Swap by swap: what makes a nanobody better against a RatA family toxin

The target is the type II toxin-antitoxin system RatA family toxin from Rickettsiaceae, and the sequence shown may be just one domain of it.

Target: MHSIHEVRNLPYNSKIIRQVILDIEKYPEFLPWCHHAKILSLDEENHIIAELAISFKGFKEIYKSRIDTDHKGNDYFINVEAISGPFEYLINKWKITDLGDNNSEVDFFIDFKFKSKLLNSFMGMFFTLATKQMVNAFEERVKETCSK

Starting nanobody, numbered straight along the chain: EVQLVESGGGLVQPGGSLRLSCAASGVTYRLALMGWFRQAPGKGREFVATHPLVRGDGRTNYADSVKGRFTISRDNAGNSVYLQMNSLRAEDTAVYYCLFMALVNEETLEIYAYWGQGTQVTVSS

Predicted starting complex, target first:
Amino acid sequence: MHSIHEVRNLPYNSKIIRQVILDIEKYPEFLPWCHHAKILSLDEENHIIAELAISFKGFKEIYKSRIDTDHKGNDYFINVEAISGPFEYLINKWKITDLGDNNSEVDFFIDFKFKSKLLNSFMGMFFTLATKQMVNAFEERVKETCSK
Amino acid sequence: EVQLVESGGGLVQPGGSLRLSCAASGVTYRLALMGWFRQAPGKGREFVATHPLVRGDGRTNYADSVKGRFTISRDNAGNSVYLQMNSLRAEDTAVYYCLFMALVNEETLEIYAYWGQGTQVTVSS
């Protein structure tokens, strides 16, 4: 079981933040280990099915996620759940709060467990580092998108 | 680059014991583990055991089929692991592969898995 909760205040427009998070097919451009990301289906009720690959030298796994979005007042929610692949479970939740004046609060949560004892043992050694650097990669991508 | 040297395989009677060793040489990484997989003829590689190489809290893990019979341990001074295999059964006959897995660049999150050449363990009357 690997779980982290991180909250950041970012000086960026909430629409750009959620745009970067939802631009799933661009993940291989800036996320570590993401070799492949493809949206397989979009439906009228904001359900996204995506296929992603985790890869590094000597290892490769492919999985599918369901992504659901919701919007309530100043809050935008992005909920991600693995539905196939190497995970016993993966739950990832984003809450983006519009604070006005191009300021946002980003609440990030992830909780996952691999089916493989090897992968769980390995990830447990650097999970916090890997997760923080992944969130940093999203933040840098938002910064780049805002800087013109 | 990591180099892995395995040893300790051989022939043994059912109920006997063997001790496998795997020494990793090359660049030392702060976040790494070592372990053992095995492959019987006509089957895929099967997880056996892992041991973290990091300081502090780390858990060994075992396949259910070997719990209570096999013990993985490490050399505190180096990057070596040992697999003590007791109460061996015919079903334990396989090529045993050492695995070294590490985060090789913390800034880029680059990960490598290195496999040994394998050592044969045969349990036969």

Every structure and every outcome below was computed, not measured at the bench.

Trial 1 made two swaps in the starting design, alanine 32 to tryptophan in CDR1 and isoleucine 111 to leucine in CDR3. The double variant scored far below the parent. In the parent, Ala32 only grazed the target's Met125, while Ile111 sat against the target's Trp33, Phe56, Phe122 and Phe126 and paired backbone to backbone with its Lys57. The model found no reliable placement for the variant, so there were no new contacts to compare, and this trial alone could not say which swap did the harm. The parent stayed as it was.

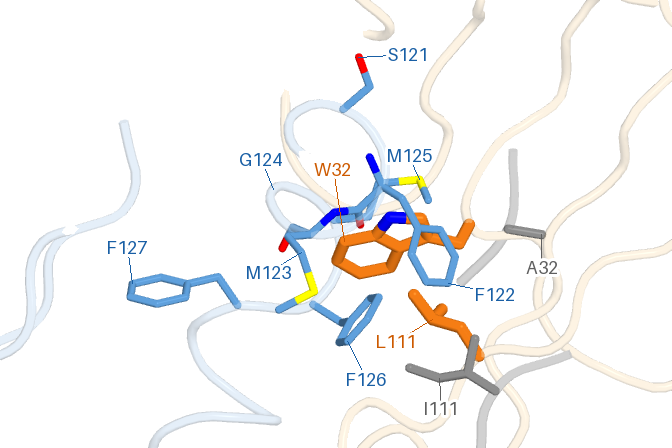
Alanine 32 to tryptophan and isoleucine 111 to leucine, laid onto the earlier design's pose, with the old side chains gray, the new ones orange and target residues including Phe122, Met125 and Phe126 blue. Throughout, dashed lines are the polar contacts of just the one model drawn; the text goes by what most predictions agree on, which may be fewer bonds.

Trial 2 tested one of those swaps by itself, isoleucine 111 to leucine. It was far inferior to the parent by the score. Ile111 lay among four aromatic residues of the target, and with leucine there the predicted complex again lost its definition. Leucine is just as greasy and has the same number of atoms, so the likely issue is shape: the branch sits in a different place, and this pocket may not accept it. This swap was enough to cause a large predicted loss without any change at 32.

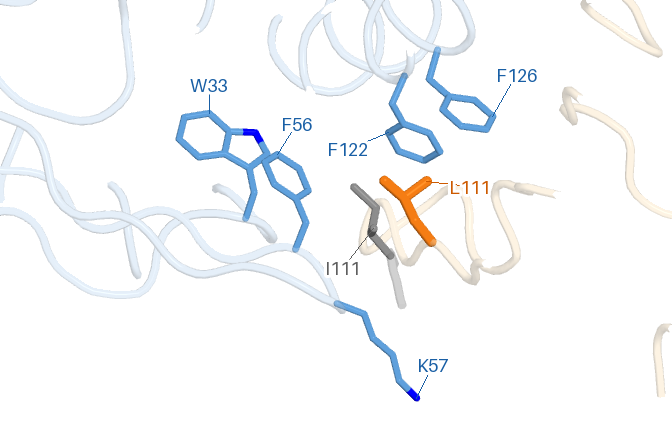
Isoleucine 111 to leucine, with the target's Trp33, Phe56, Lys57, Phe122 and Phe126.

Trial 3 paired valine 54 to methionine in CDR2 with methionine 101 to isoleucine in CDR3. Together they were expected to hurt affinity badly. Val54 had rested on the target's Met125, and Met101 had reached Phe56, Leu118 and Phe122. No trustworthy pose came back for the variant. Isoleucine is shorter than methionine and may not fill the same space, but the two swaps came together and the blame can't be divided.

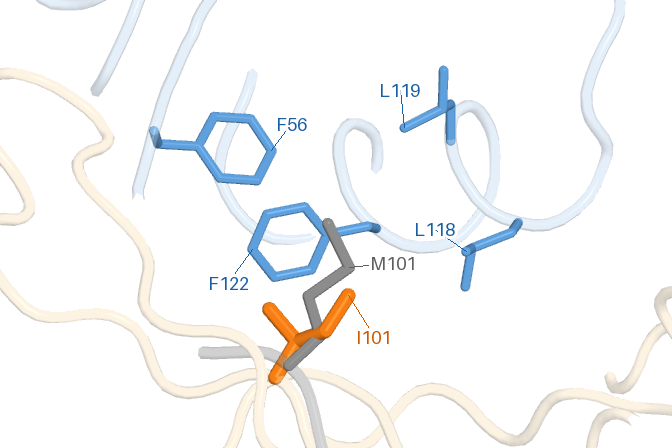
Methionine 101 to isoleucine, laid onto the earlier design's pose, with the target's Phe56, Leu118, Leu119 and Phe122.

Trial 4 combined threonine 50 to valine in CDR2 with alanine 113 to arginine at the end of CDR3. The pair came out plainly ahead in the prediction. Thr50 had made only slight contact with the target's Leu118 and Ser121; Val50 settled against Leu118. Ala113 had paired through its backbone with Lys57 and touched Gly58; Arg113 instead used its side chain to hydrogen-bond to the backbone of Gly58. A nonpolar valine probably suits Leu118 better than a polar threonine, though the gain belongs to the pair. Both swaps were carried forward into the new parent.

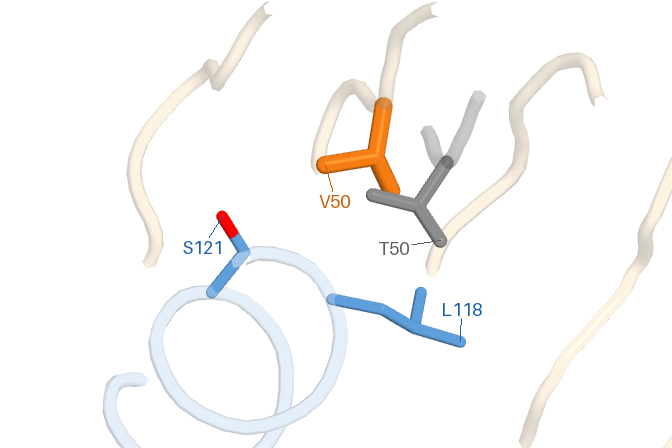
Threonine 50 to valine, with the target's Leu118 and Ser121.

Trial 5 took that parent and made two swaps, leucine 33 to valine in CDR1 and glutamate 107 to proline in CDR3. The result scored below the parent. Leu33 had covered Leu118, Ser121, Phe122 and Met125 of the target, whereas Val33 kept only Phe122. The binder's Asn61 also lost its hydrogen bond to Ser121. Residue 107 made the same faint contact with Gln133 before and after. The shorter side chain at 33 probably left part of the surface uncovered, but a separate effect of the proline can't be excluded. Neither swap was kept.

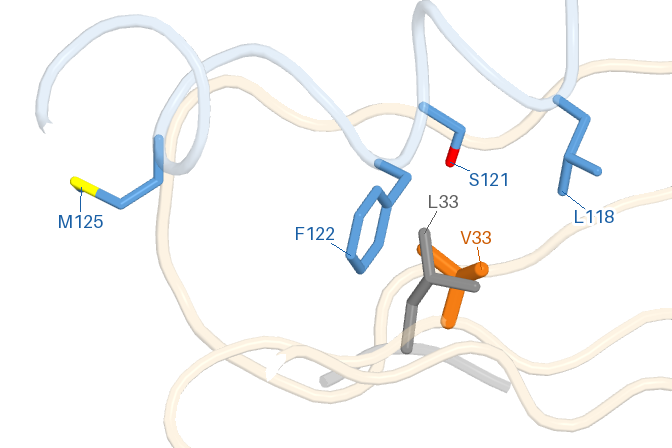
Leucine 33 to valine, with the target's Leu118, Ser121, Phe122 and Met125.

Trial 6 changed alanine 32 to isoleucine in CDR1 and aspartate 57 to histidine in CDR2. This variant was far inferior by the score. Ala32 had a marginal contact with the target's Met125, and Asp57 lay against Gly124. The model could not place the variant with any certainty. Since the parent's contacts at both positions were modest, they don't explain so large a drop, and the trial doesn't show which swap mattered. The parent was unchanged.

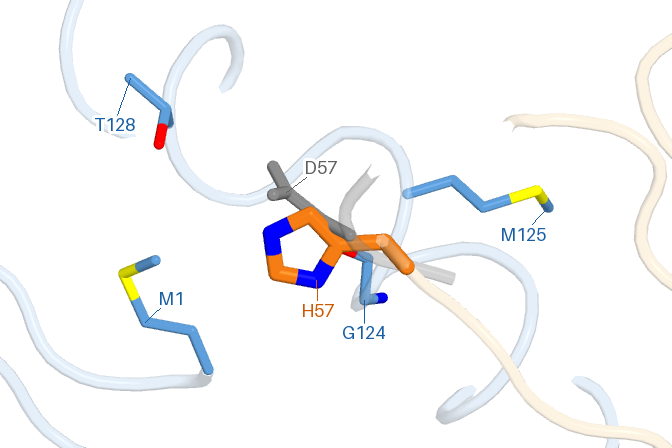
Aspartate 57 to histidine, with the target's Met1, Gly124, Met125 and Thr128.

Trial 7 made two swaps in CDR3, leucine 99 to alanine and leucine 103 to tyrosine. They were expected to reduce affinity greatly. Leu99 had sat on the target's Leu118, and Leu103 on Phe126. With both changed, the predicted binding arrangement was no longer dependable. Alanine removes most of the greasy surface at 99 and tyrosine adds bulk and a polar group at 103; either could be at fault. The parent kept both leucines.

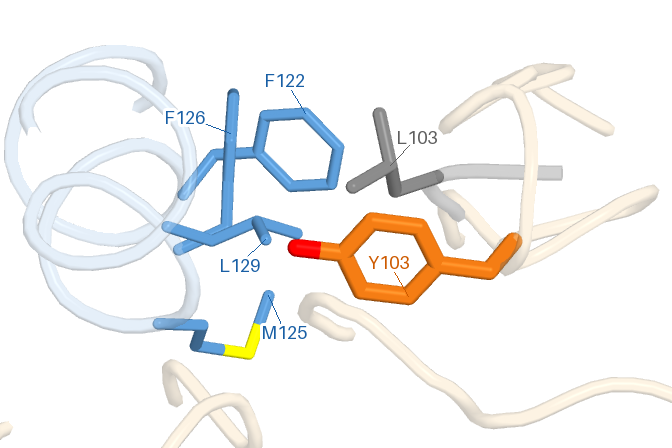
Leucine 103 to tyrosine, laid onto the earlier design's pose, with the target's Phe122, Met125, Phe126 and Leu129.

Trial 8 was a single swap in CDR3, glutamate 110 to tyrosine. It came out behind the parent in the prediction. Glu110 had lain against the target's Lys57 and formed a salt bridge with it. Tyr110 still touched Lys57 but had no charge to offer. Nearby, Ile111 gave up its backbone pairing with Lys57, and Tyr112 lost its contacts with that lysine, though Ile111 gained Phe56. Losing the negative charge beside a lysine is the likeliest reason for the drop. Glu110 stayed.

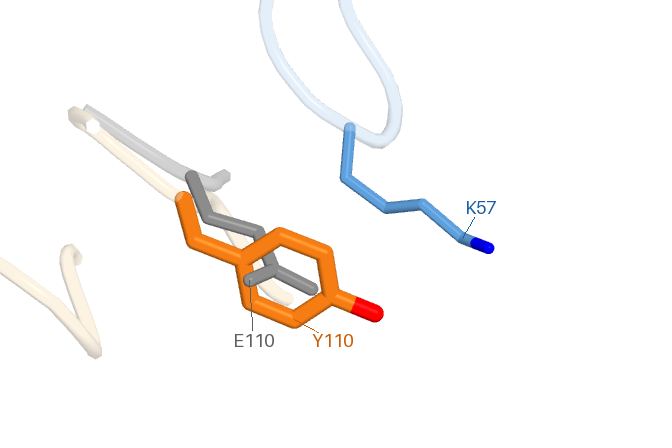
Glutamate 110 to tyrosine, with the target's Lys57.

Trial 9 returned to CDR3 with alanine 102 to serine and leucine 103 to phenylalanine. The variant scored far below the parent. Ala102 had only brushed the target's Phe122, while Leu103 rested on Phe126. Once more the model gave no pose worth reading. As in trial 7, a larger aromatic ring replaced Leu103, so limited room there is a reasonable suspicion, but both trials carried a second swap. The parent went on unaltered.

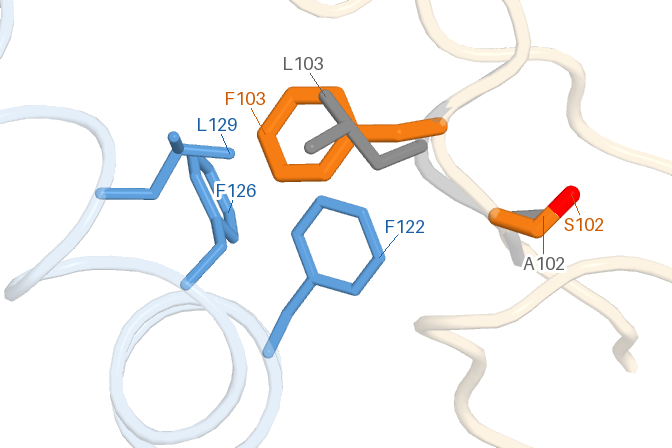
Leucine 103 to phenylalanine and alanine 102 to serine, laid onto the earlier design's pose, with the target's Phe122, Phe126 and Leu129.

Trial 10 tested valine 50 to methionine in CDR2, alone. It was expected to hurt, and by a large margin. Val50 had nestled against the target's Leu118, and with methionine the modelled complex became unreliable. Methionine is also nonpolar, so greasiness is not what was missing; its greater length may be more than this spot can hold. Valine remained in the parent.

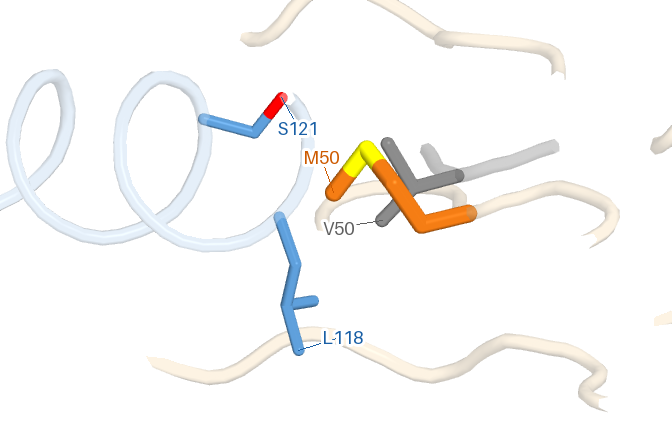
Valine 50 to methionine, with the target's Leu118 and Ser121.

Trial 11 joined aspartate 57 to asparagine in CDR2 with methionine 101 to leucine in CDR3. The pair was inferior to the parent by the score. Residue 57 moved its contact from the target's Gly124 to Met125. At 101, methionine had met Leu118 and Phe122; leucine kept Phe122 but exchanged Leu118 for Phe59. Ile111 gained Phe56, and Leu109 lost Phe126. Leucine's different shape may have disturbed the fit around 101, although the asparagine could have contributed too. Neither swap was carried forward.

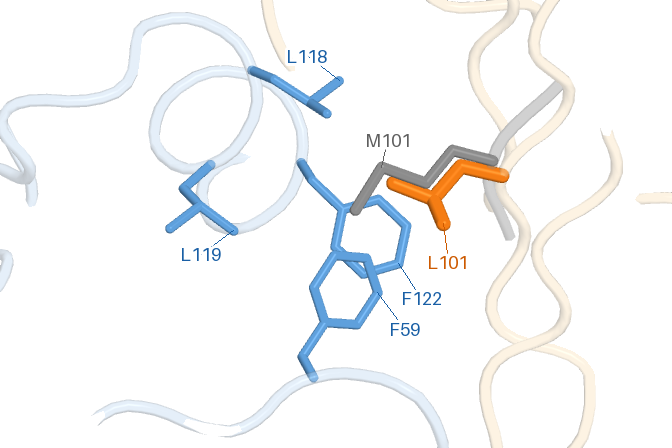
Methionine 101 to leucine, with the target's Phe59, Leu118, Leu119 and Phe122.

Trial 12 swapped leucine 31 to tyrosine in CDR1 and asparagine 105 to aspartate in CDR3. Together they were expected to enhance affinity, by a clear step. Leu31 had touched the target's Met125 and Phe126, and Tyr31 touched the same two residues. Residue 105 had no lasting contact with the target in either form. The contact list therefore doesn't explain the gain. An aromatic ring does suit a methionine and a phenylalanine, but the aspartate's share is unknown. Both swaps entered the new parent.

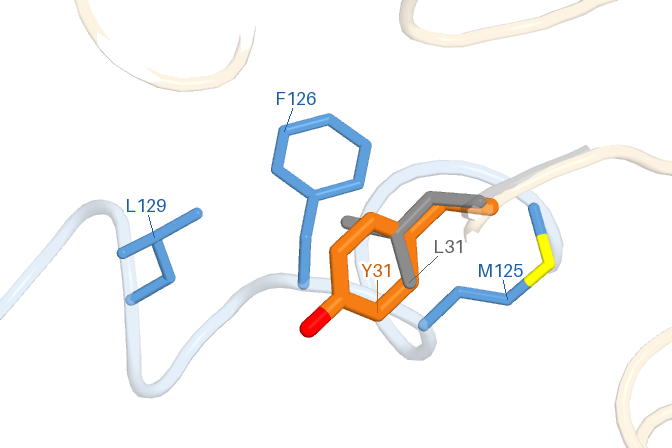
Leucine 31 to tyrosine, with the target's Met125, Phe126 and Leu129.

Trial 13 changed glutamate 107 to threonine and leucine 109 to phenylalanine, both in CDR3. The score was about level with the parent's. Leu109 had rested on the target's Trp33, Phe56, Phe126 and Ala130; Phe109 kept all four and added Gln133. Residue 107 stayed at the edge, just reaching Gln133. The extra contact brought no visible predicted benefit, and the parent was retained.

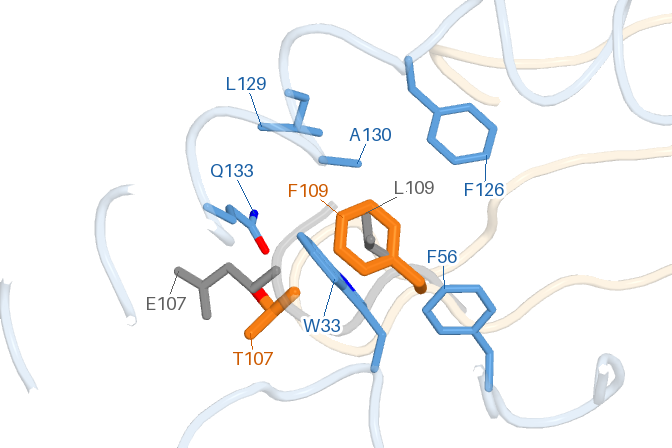
Leucine 109 to phenylalanine and glutamate 107 to threonine, with target residues including Trp33, Phe56, Phe126 and Gln133.

Trial 14 was glutamate 107 to aspartate in CDR3, on its own. It neither helped nor hurt noticeably by the score. Both side chains made the same slight contact with the target's Gln133, and both carry a negative charge. With so little resting on this position, a small change in length probably had little to act on. The parent kept glutamate.

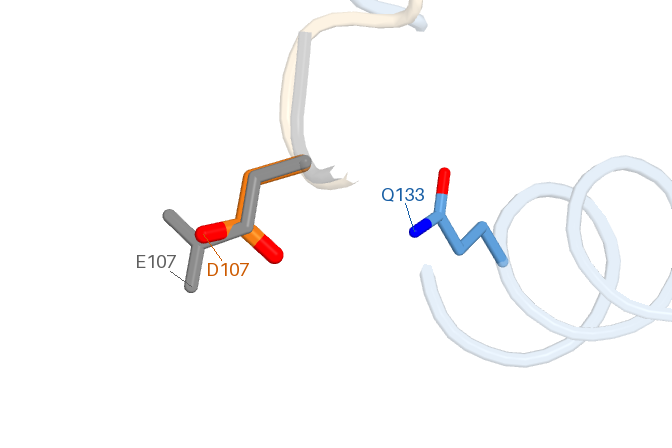
Glutamate 107 to aspartate, with the target's Gln133.

Trial 15 came back to CDR3 with glutamate 110 to proline. This single swap scored far below the parent. Glu110 had held a salt bridge with the target's Lys57, which proline cannot form, and the model no longer gave a credible pose. Loss of the charge fits both this result and the tyrosine in trial 8; proline's rigid backbone may be why this drop was larger. Glu110 was kept again.

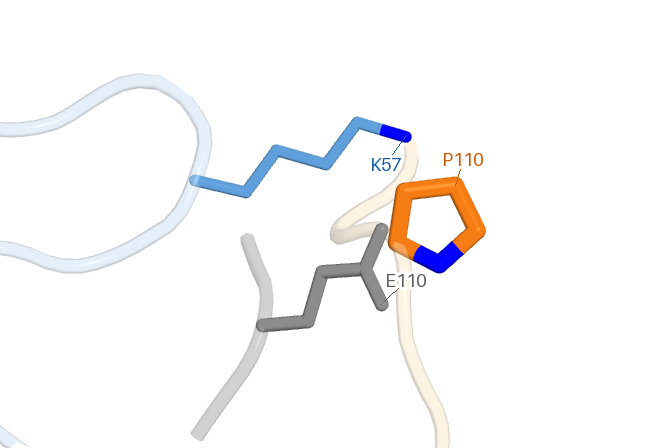
Glutamate 110 to proline, laid onto the earlier design's pose, with the target's Lys57.

Trial 16 combined valine 54 to lysine in CDR2 with leucine 109 to threonine in CDR3. The variant came out behind in the prediction. Val54 had rested on the target's Met125, but Lys54 held no steady contact. Leu109 had reached Trp33, Phe56, Phe126 and Ala130, and Thr109 kept only Phe56. New contacts from the binder's Asp57 and Gly58 to the target's Gly124 did not make up for this. Both swaps put a polar side chain where a greasy one had been, which probably explains the loss, though not how it divides between them. The parent stood.

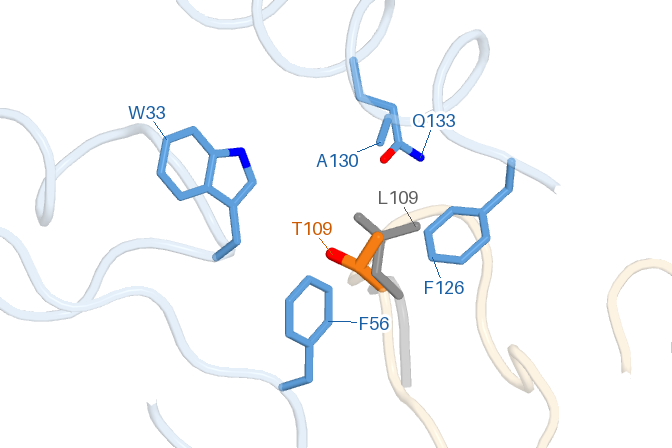
Leucine 109 to threonine, with the target's Trp33, Phe56, Phe126, Ala130 and Gln133.

Trial 17 was tyrosine 112 to glutamate in CDR3. It was superior to the parent by the score, and plainly so. Tyr112 had touched the target's Lys57 and hydrogen-bonded to it; Glu112 stayed against the same lysine and formed a salt bridge. Leu109 shifted as well, giving up Phe56 and Phe126 for Pro32, Gln133 and a hydrogen bond from its backbone to Trp33. The binder's Lys67 also no longer sat close to the like-charged Lys117. Opposite charge at Lys57 is the simplest reading of the gain. The swap was kept.

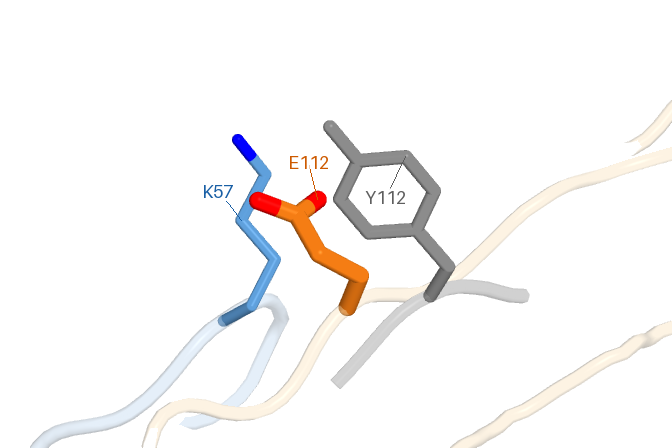
Tyrosine 112 to glutamate, with the target's Lys57.

The best design overall was therefore the one from trial 17. It carries valine 50, arginine 113, tyrosine 31, aspartate 105 and glutamate 112, and it scored far above the starting nanobody.

Final nanobody: EVQLVESGGGLVQPGGSLRLSCAASGVTYRYALMGWFRQAPGKGREFVAVHPLVRGDGRTNYADSVKGRFTISRDNAGNSVYLQMNSLRAEDTAVYYCLFMALVDEETLEIERYWGQGTQVTVSS

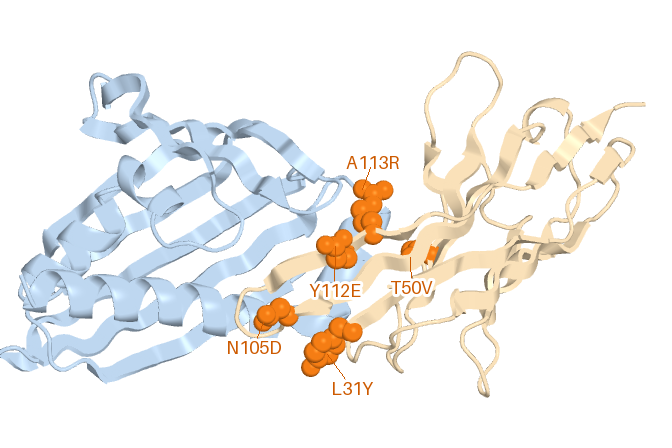
The whole final complex, with the target pale blue, the binder pale orange and the side chains that differ from the start shown as orange spheres.

What the predictions favor for this target is a greasy core with acidic side chains at one edge. The core faces the target's Leu118, Phe122, Met125 and Phe126, with Trp33 and Phe56 alongside. Isoleucine at 111 is the firmest requirement there, since leucine alone brought a large predicted loss. Position 50 favors a compact nonpolar side chain: valine was in a pair that gained, and methionine alone fell far behind. Keeping leucine at 33 and 103 and methionine at 101 is also favored, but every alternative at those positions was tried alongside another swap, so that advice is less certain. Tyrosine at 31 looks good with the same reservation.

At position 109 the predictions favor a greasy side chain. Leucine and phenylalanine scored alike, while threonine was in a pair that lost. Near Lys57, they favor negative charge: glutamate at 112 helped on its own, and replacing glutamate 110 hurt both times. Arginine at 113 can reach the backbone of Gly58, though its gain was shared with valine 50. Position 107 is more forgiving, as aspartate there changed almost nothing.

The things to avoid are a reshaped side chain at 111, a longer one at 50, and the loss of the acid at 110. It is also wise to be wary of large aromatics at 103 and of polar replacements at 54 and 109, where paired swaps leave the cause open.